Target, the 3-hydroxyacyl-[acyl-carrier-protein] dehydratase FabZ from Spirochaetota: MENINITKIMELLPHRYPFLLVDKVISIEEGKIHSLKNVTFNEPQFTGHFPESPIMPGVLMVEALAQTSGIYCYMKLLKPEEIGNKFMFFAKIDNVKFKNPVIPGDVMDMFVTVEAFNGTLLKTHGEVRVGDSLACSADLGLFLVDREAMKINK

Starting design, a 67-residue minibinder: GEKFSFNVSASIEPEKDDDDDDVYKVKVFLRGDDGNELTVTAYEDDLEDAFETRDEFIDYFARKFFQ

Co-folded model of the target and the binder:
Amino acid sequence: MENINITKIMELLPHRYPFLLVDKVISIEEGKIHSLKNVTFNEPQFTGHFPESPIMPGVLMVEALAQTSGIYCYMKLLKPEEIGNKFMFFAKIDNVKFKNPVIPGDVMDMFVTVEAFNGTLLKTHGEVRVGDSLACSADLGLFLVDREAMKINK
Amino acid sequence: GEKFSFNVSASIEPEKDDDDDDVYKVKVFLRGDDGNELTVTAYEDDLEDAFETRDEFIDYFARKFFQ
């Protein structure tokens, strides 16, 4: 499964500009997903981070790994009728390492491996790379919660 | 002042990595009044970077978690 474009991604993820951080899915294999994001200077985070030295915030790299994990889950782990009926929330963000900065003009490649899934909790390991250079790695735990359960609860 | 109420705790602790090199473990814990919790941990090689990461985690995840 290859080359999933932004229109399809928008059907899977609820995030929109400027919070949708995945431009394309390059490939999906059993237990693995590869996506990318082009980093451009006109993105709003660079007005504050930093005015004379634009650097991609580390937290947004973690967010991009989470969104990539979510795409895998919706496409490979959920039934079609379940897509759009789930919210994802962070349960845990662990073992985050930031090694090399990402700047405008770079392409972030997100490589995510699924470690476990029990229908409610998704555990993944992710890396953000620019070429061969590691920018970020993290272990993520993500809760899946039914949208209807959110409406019923206070 | 913000209208939201939550508890934040954060720590930076020196540790050794697998190669016995010095690293700094950054840990941020967030707990809302409704009992929802998030723990974020990261490792930095430099103490100044660890402080920056701590502050970024607090600023970003507190806002996102409690929106």
């Amino acid at each position: 499964m290859e080359n999933i474009n932004i229109t399809k991604i928008m059907e899977l993820l609820p995030h929109r500009y400027p919070f949708l951080l995945v431009d394309k899915v390059i490939s999906i294999e059993e237990g693995k997903i590869h996506s990318l994001k082009n980093v451009t200077f006109n993105e709003p985070q660079f007005t504050g981070h930093f005015p004379e030295s634009p650097i991609m915030p580390g937290v947004l790299m973690v967010e991009a790994l989470a969104q990539t994990s979510g795409i895998y889950c919706y496409m490979k782990l959920l039934k079609p009728e379940e897509i759009g009926n789930k919210f994802m929330f962070f349960a845990k963000i662990d073992n985050v390492k930031f090694k090399n900065p990402v700047i405008p003009g770079d392409v972030m490649d997100m490589f995510v491996t699924v470690e476990a899934f029990n229908g409610t909790l998704l555990k993944t390991h992710g890396e953000v790379r620019v070429g061969d250079s590691l920018a970020c790695s993290a272990d993520l735990g993500l809760f899946l919660v039914d949208r209807e359960a959110m409406k019923i609860n206070k | 002042g913000e209208k939201f109420s939550f508890n934040v705790s954060a720590s930076i602790e020196p540790e050794k990595d697998d190669d016995d090199d010095d690293v700094y473990k950054v840990k941020v814990f967030l707990r809302g009044d409704d009992g929802n919790e998030l723990t974020v941990t990261a490792y930095e090689d430099d103490l100044e970077d660890a402080f920056e990461t701590r502050d970024e985690f607090i600023d970003y995840f507190a806002r996102k978690f409690f929106q």

The binder's fourth strand pairs with a target strand through backbone hydrogen bonds to Ile93, Asn95 and Val96. Alongside it, the binder's helix covers a hydrophobic patch that includes target Val59, Leu60, Phe90 and Phe98, and makes polar contacts with target His49 and Glu63. All structures and binding changes here are computed, with nothing measured at the bench.

Q: Should the binder swap valine 40 to tryptophan go into affinity maturation?

A: No; it is predicted to undermine binding, so the starting design remains the current lead. Val40, on the pairing strand, rests against target Ile93. With Trp40 the binder cannot be placed reliably, perhaps because the indole is too bulky there.

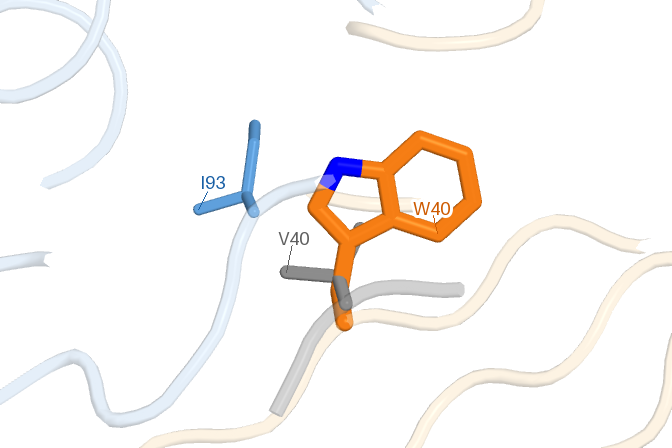
Binder valine 40 to tryptophan beside target Ile93, with the old side chain gray, the new one orange and the target blue. Dashes in these pictures mark polar contacts in a single prediction; only those that persist from model to model count as bonds in the text.

Q: Can a variant with valine 40 to leucine and glutamate 56 to tyrosine out-bind the current lead?

A: No, it is predicted to fall short. In the lead, Val40 touches target Ile93 and the helix residue Glu56 hydrogen-bonds to target His49. The variant has no dependable bound structure, and either swap could be responsible.

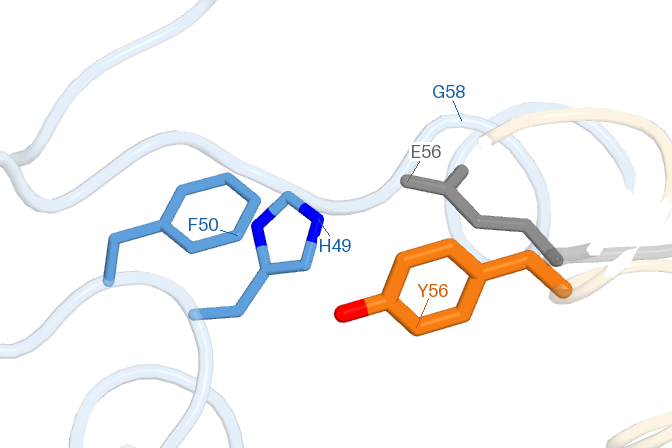
Binder glutamate 56 to tyrosine, with target His49, Phe50 and Gly58.

Q: What does valine 40 to isoleucine do to complex formation?

A: Complex formation is predicted to be favoured, and this variant becomes the current lead. Ile40 meets target Ile93 just as valine does. It keeps the beta branching that suits a strand and adds one carbon, which plausibly fills the space more snugly.

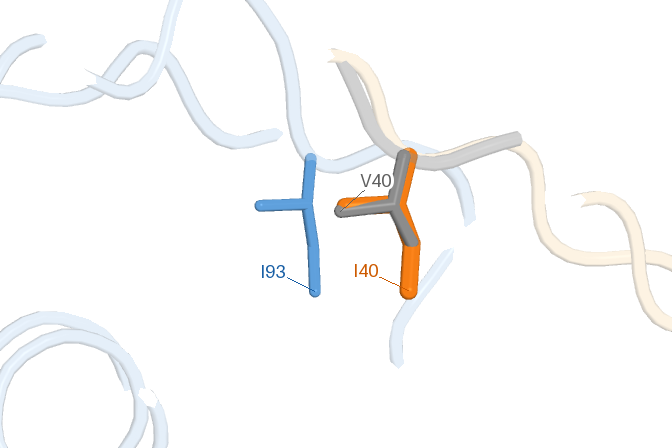
Binder valine 40 to isoleucine, next to target Ile93.

Q: Should threonine 39 to aspartate and phenylalanine 51 to glutamate be carried forward together?

A: Yes; they are predicted to boost binding, and both enter the current lead. Strand position 39 keeps its backbone bond to target Ile93, while helix position 51 has no lasting target contact before or after.

Elsewhere, binder Phe57 gains contact with target Val62, and binder Tyr60 with target Glu63, while the side chain of binder Thr41 loses its hydrogen bonds to target Asp94 and Asn95. These mixed shifts neither clearly explain the gain nor single out one swap.

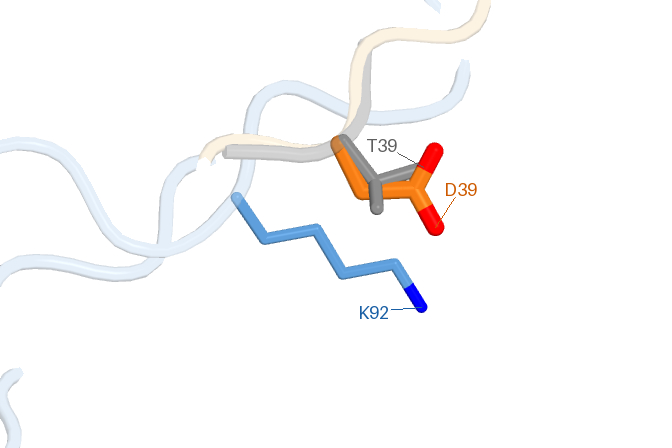
Binder threonine 39 to aspartate, near target Lys92.

Q: Can a variant with phenylalanine 57 to tyrosine and lysine 64 to tyrosine beat the current lead?

A: No, its predicted binding falls far short. On the binder helix, Phe57 nestles among target Val59, Val62 and Phe98, while Lys64 only grazes target Glu63. No trustworthy complex emerges for the variant. Burying a hydroxyl in that greasy patch could be costly, but the two swaps are not tested separately.

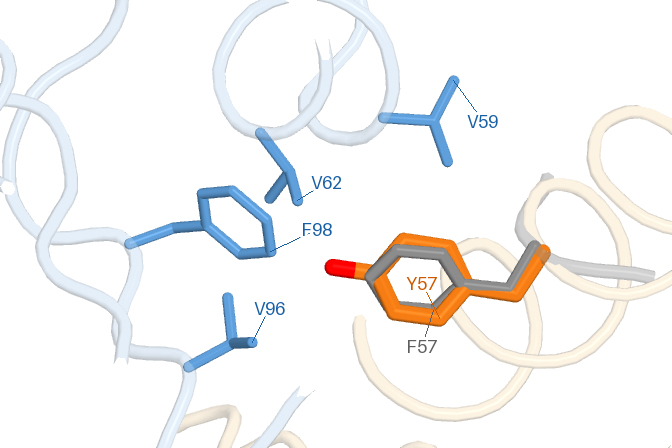
Binder phenylalanine 57 to tyrosine, among target Val59, Val62, Val96 and Phe98.

Q: How do isoleucine 40 to valine and phenylalanine 57 to serine affect complex formation?

A: It is predicted to be strongly disfavoured. The lead holds Ile40 against target Ile93 and Phe57 in the hydrophobic patch, whereas the variant's placement is uncertain. Valine undoes an earlier gain but is tolerated in the starting design, so trading the aromatic ring for a small polar group may be the larger cost, though this is unproven.

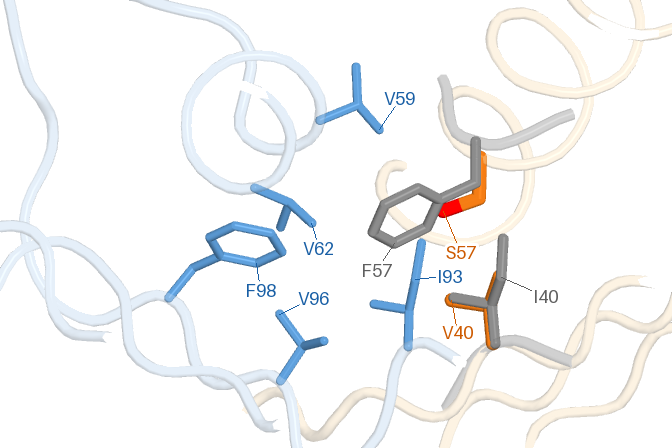
Binder phenylalanine 57 to serine and isoleucine 40 to valine, with target Val59, Val62, Ile93, Val96 and Phe98.

Q: Should leucine 38 to phenylalanine and glutamate 56 to methionine go into affinity maturation?

A: No; they are predicted to undermine binding severely. Binder Leu38 lies along the target strand from Phe90 to Ile93. Binder Glu56 touches target Pro57 and hydrogen-bonds to target His49 and the Gly58 backbone. The variant finds no convincing binding mode. A rigid ring might crowd the strand, and methionine cannot replace a carboxylate's hydrogen bonds, so either could matter.

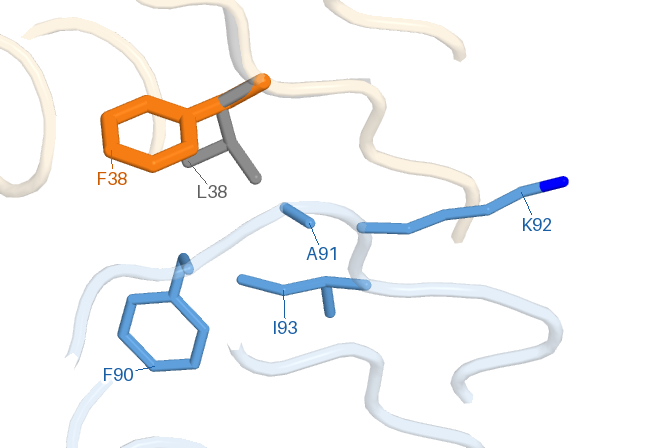
Binder leucine 38 to phenylalanine, along target Phe90, Ala91, Lys92 and Ile93.

Q: Can a variant with threonine 41 to methionine and alanine 42 to leucine out-bind the current lead?

A: No, its modelled binding is weaker. Met41 preserves the backbone pairing and adds contact with target Asn95, while Leu42 touches target Val96 as alanine does. Target Gly58 gains contact with binder Phe57 but loses its backbone hydrogen bond to binder Glu56. That lost bond, or the loss of threonine's strand preference, may contribute, but neither swap can be blamed alone.

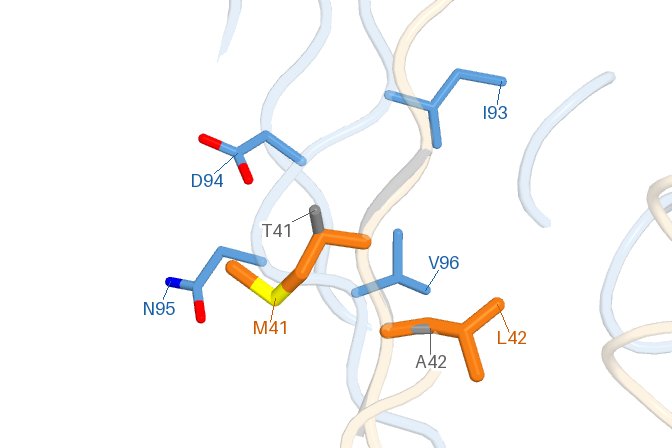
Binder threonine 41 to methionine and alanine 42 to leucine, opposite target Ile93, Asp94, Asn95 and Val96.

Q: What is the expected effect of alanine 42 to isoleucine on complex formation?

A: It is predicted to be favoured, and Ile42 joins the current lead. Alanine reaches only target Val96, whereas isoleucine also reaches target Phe98. Binder Glu56 and Phe57 gain contact with target Val59 and Gly58 respectively, while binder Glu52 and Tyr60 lose packing against target Phe50 and Glu63. A larger, beta-branched side chain probably fills spare hydrophobic room while supporting the strand.

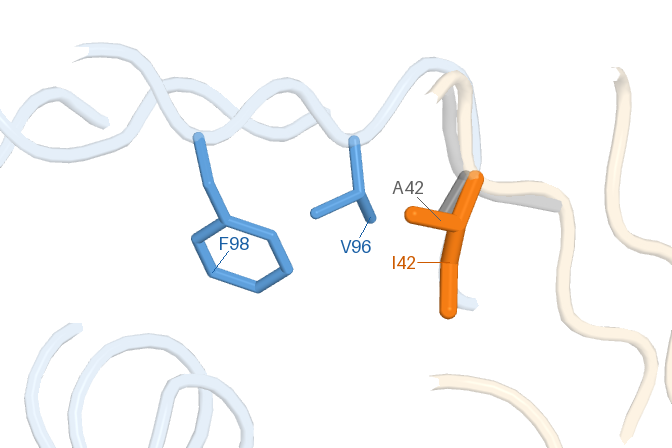
Binder alanine 42 to isoleucine, with target Val96 and Phe98.

Q: Should leucine 38 to methionine be carried forward?

A: No; it is expected to weaken binding. Leu38 contacts target Phe90, Ala91, Lys92 and Ile93, but Met38 retains only Phe90. Binder Tyr60 also loses its hydrogen bond to target Glu63. Leucine's forked shape seems to fit this surface better than an unbranched, flexible chain, even though both are hydrophobic.

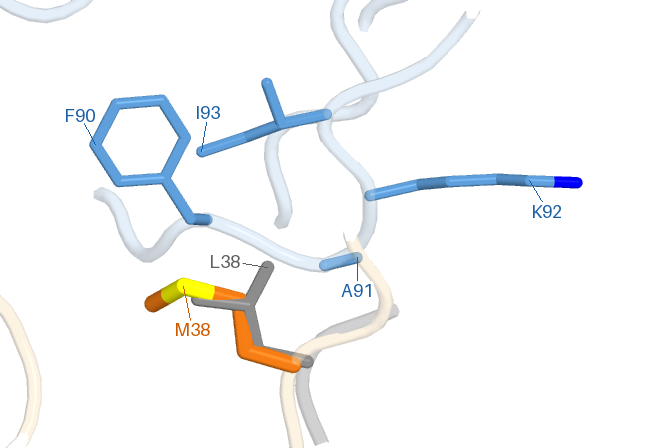
Binder leucine 38 to methionine, beside target Phe90, Ala91, Lys92 and Ile93.

Q: Can the threonine 53 to serine variant out-bind the current lead?

A: No, it is predicted to tie, so the lead stands. Either side chain at this helix position merely brushes target Phe98. Binder Glu56 gains a hydrogen bond to the target Val59 backbone while binder Lys64 loses its salt bridge to target Glu63, changes that may offset each other.

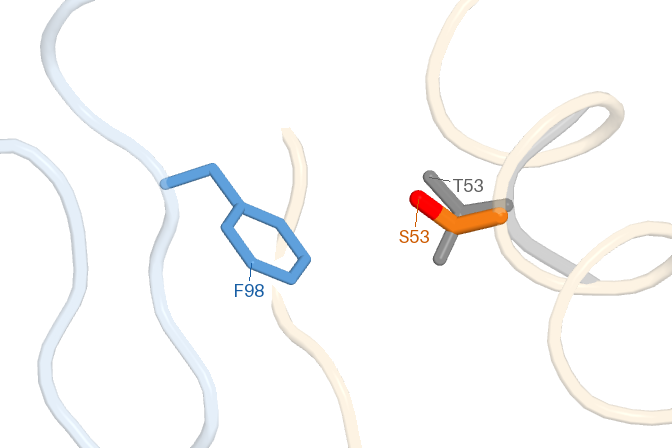
Binder threonine 53 to serine, near target Phe98.

Q: What do asparagine 36 to arginine and threonine 53 to serine together do to complex formation?

A: They are predicted to favour it, and both pass into the current lead. Asn36, on the pairing strand, has no persistent target contact, but Arg36 lies against target Phe89. Ser53 still only skims target Phe98. Binder Glu56 again bonds to the target Val59 backbone, and binder Tyr60 regains packing against target Glu63.

Since serine alone ties, arginine is the likely source of the gain. Its long chain and flat, charged tip are well suited to an aromatic neighbour.

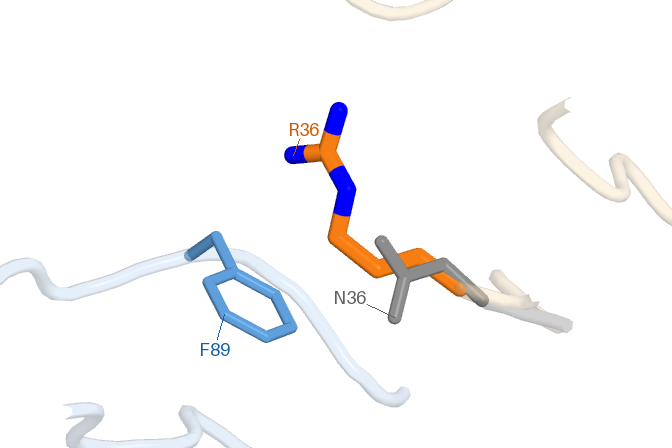
Binder asparagine 36 to arginine, with target Phe89.

Q: Should tyrosine 60 to asparagine go into affinity maturation?

A: No; computed binding declines. From the helix, Tyr60 covers target Val59, Leu60 and Glu63 and hydrogen-bonds to that glutamate. Asn60 touches only Val59. Binder Glu56 also loses contact with target Pro57 and its bonds to the target Gly58 and Val59 backbone, suggesting that the large ring helps seat the helix.

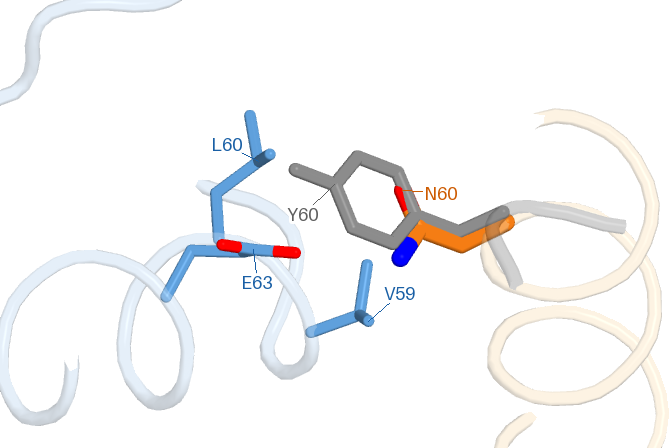
Binder tyrosine 60 to asparagine, facing target Val59, Leu60 and Glu63.

Q: Can the glutamate 52 to histidine variant beat the current lead?

A: No, predicted binding is about level, and the swap is left out. Glu52, on the helix, hardly reaches target His49 and Phe50. His52 hydrogen-bonds to the former and leans on the latter, so the contacts alone do not explain the tie.

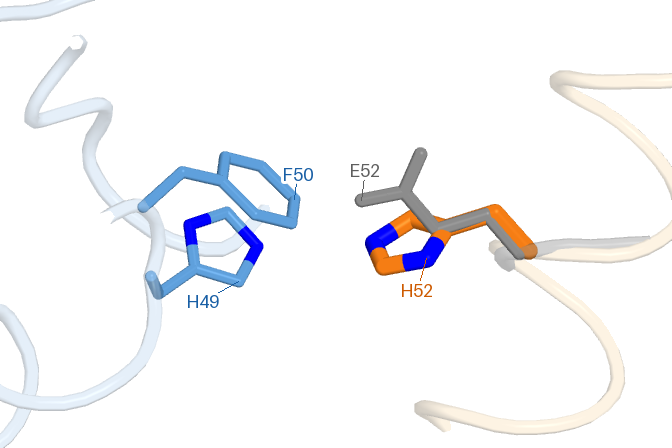
Binder glutamate 52 to histidine, beside target His49 and Phe50.

Q: How does complex formation respond to aspartate 18 to lysine combined with glutamate 52 to histidine?

A: It is predicted to be essentially unaffected, and the current lead stays. His52 again turns a glancing approach to target His49 and Phe50 into closer contact. Binder loop position 18 forms no steady target contact with either charge, which fits its adding nothing apparent to His52 alone.

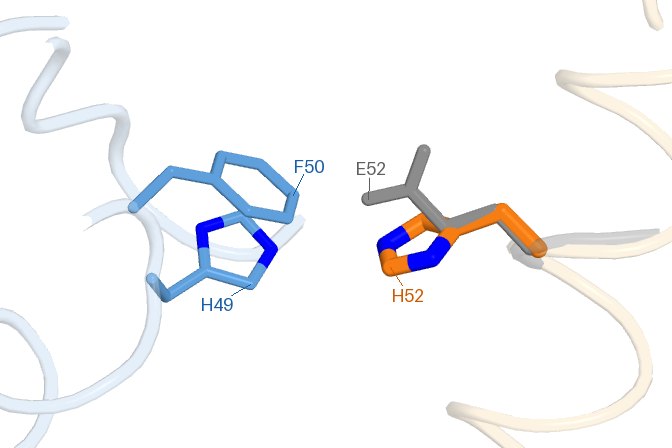
Binder glutamate 52 to histidine in this variant, with target His49 and Phe50.

Q: Should aspartate 59 to threonine be carried forward?

A: It is optional; predicted binding is about the same, and the current lead keeps Asp59. Neither side chain at this helix position consistently engages the target, which probably explains why removing the charge matters little.

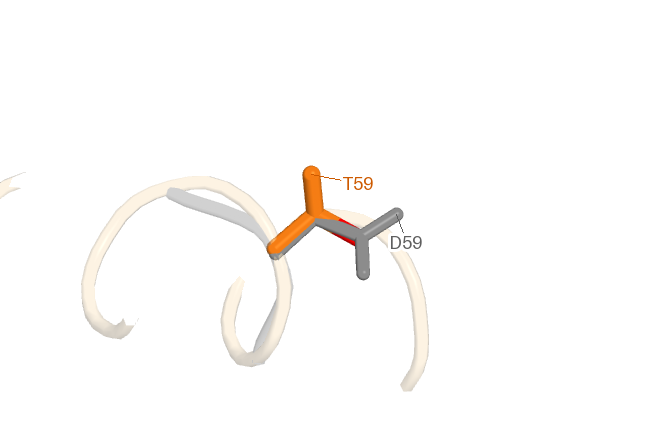
Binder aspartate 59 to threonine, with no target residue close enough to draw.

Q: Can the aspartate 49 to alanine variant out-bind the current lead?

A: No, the prediction is a tie, and Asp49 stays. Alanine generally suits a helix, but this binder position makes no sustained target contact in either form.

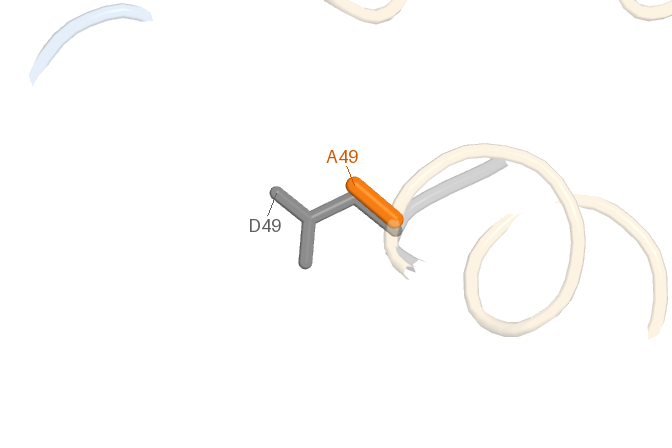
Binder aspartate 49 to alanine, with no target residue near enough to show.

The best design overall is the variant that introduces Arg36 and Ser53, while also carrying Asp39, Ile40, Ile42 and Glu51. It is predicted to bind far better than the start, with a confidently modelled interface.

Its sequence: GEKFSFNVSASIEPEKDDDDDDVYKVKVFLRGDDGRELDITIYEDDLEDAEESRDEFIDYFARKFFQ

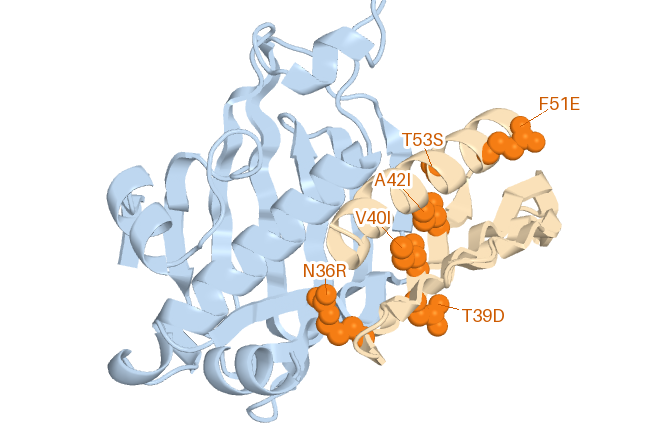
The final complex, with the target pale blue, the binder pale orange and side chains that differ from the start as orange spheres.

For this target, the predictions favour a binder strand whose backbone at positions 39, 41 and 43 pairs with the target between Ala91 and Val96. That strand does best with branched hydrophobic side chains: Leu38 along target Phe90 to Ile93, Ile40 against target Ile93, and Ile42 against target Val96 and Phe98. Arg36 extends the interface to target Phe89.

On the binder helix, they favour keeping Phe57 in the hydrophobic patch and Tyr60 across target Val59, Leu60 and Glu63, with Glu56 accepting hydrogen bonds from target His49 and the nearby backbone. Binder Phe61 adds hydrophobic contact and Lys64 a salt bridge to target Glu63, although Phe61 is never varied and positions 56, 57 and 64 change only in paired swaps.

The predictions argue against tryptophan at binder position 40, methionine at 38 and asparagine at 60, and more tentatively against polar groups at 57 or losing the carboxylate at 56. The swaps tried at binder positions 18, 49, 52, 53 and 59 make little predicted difference.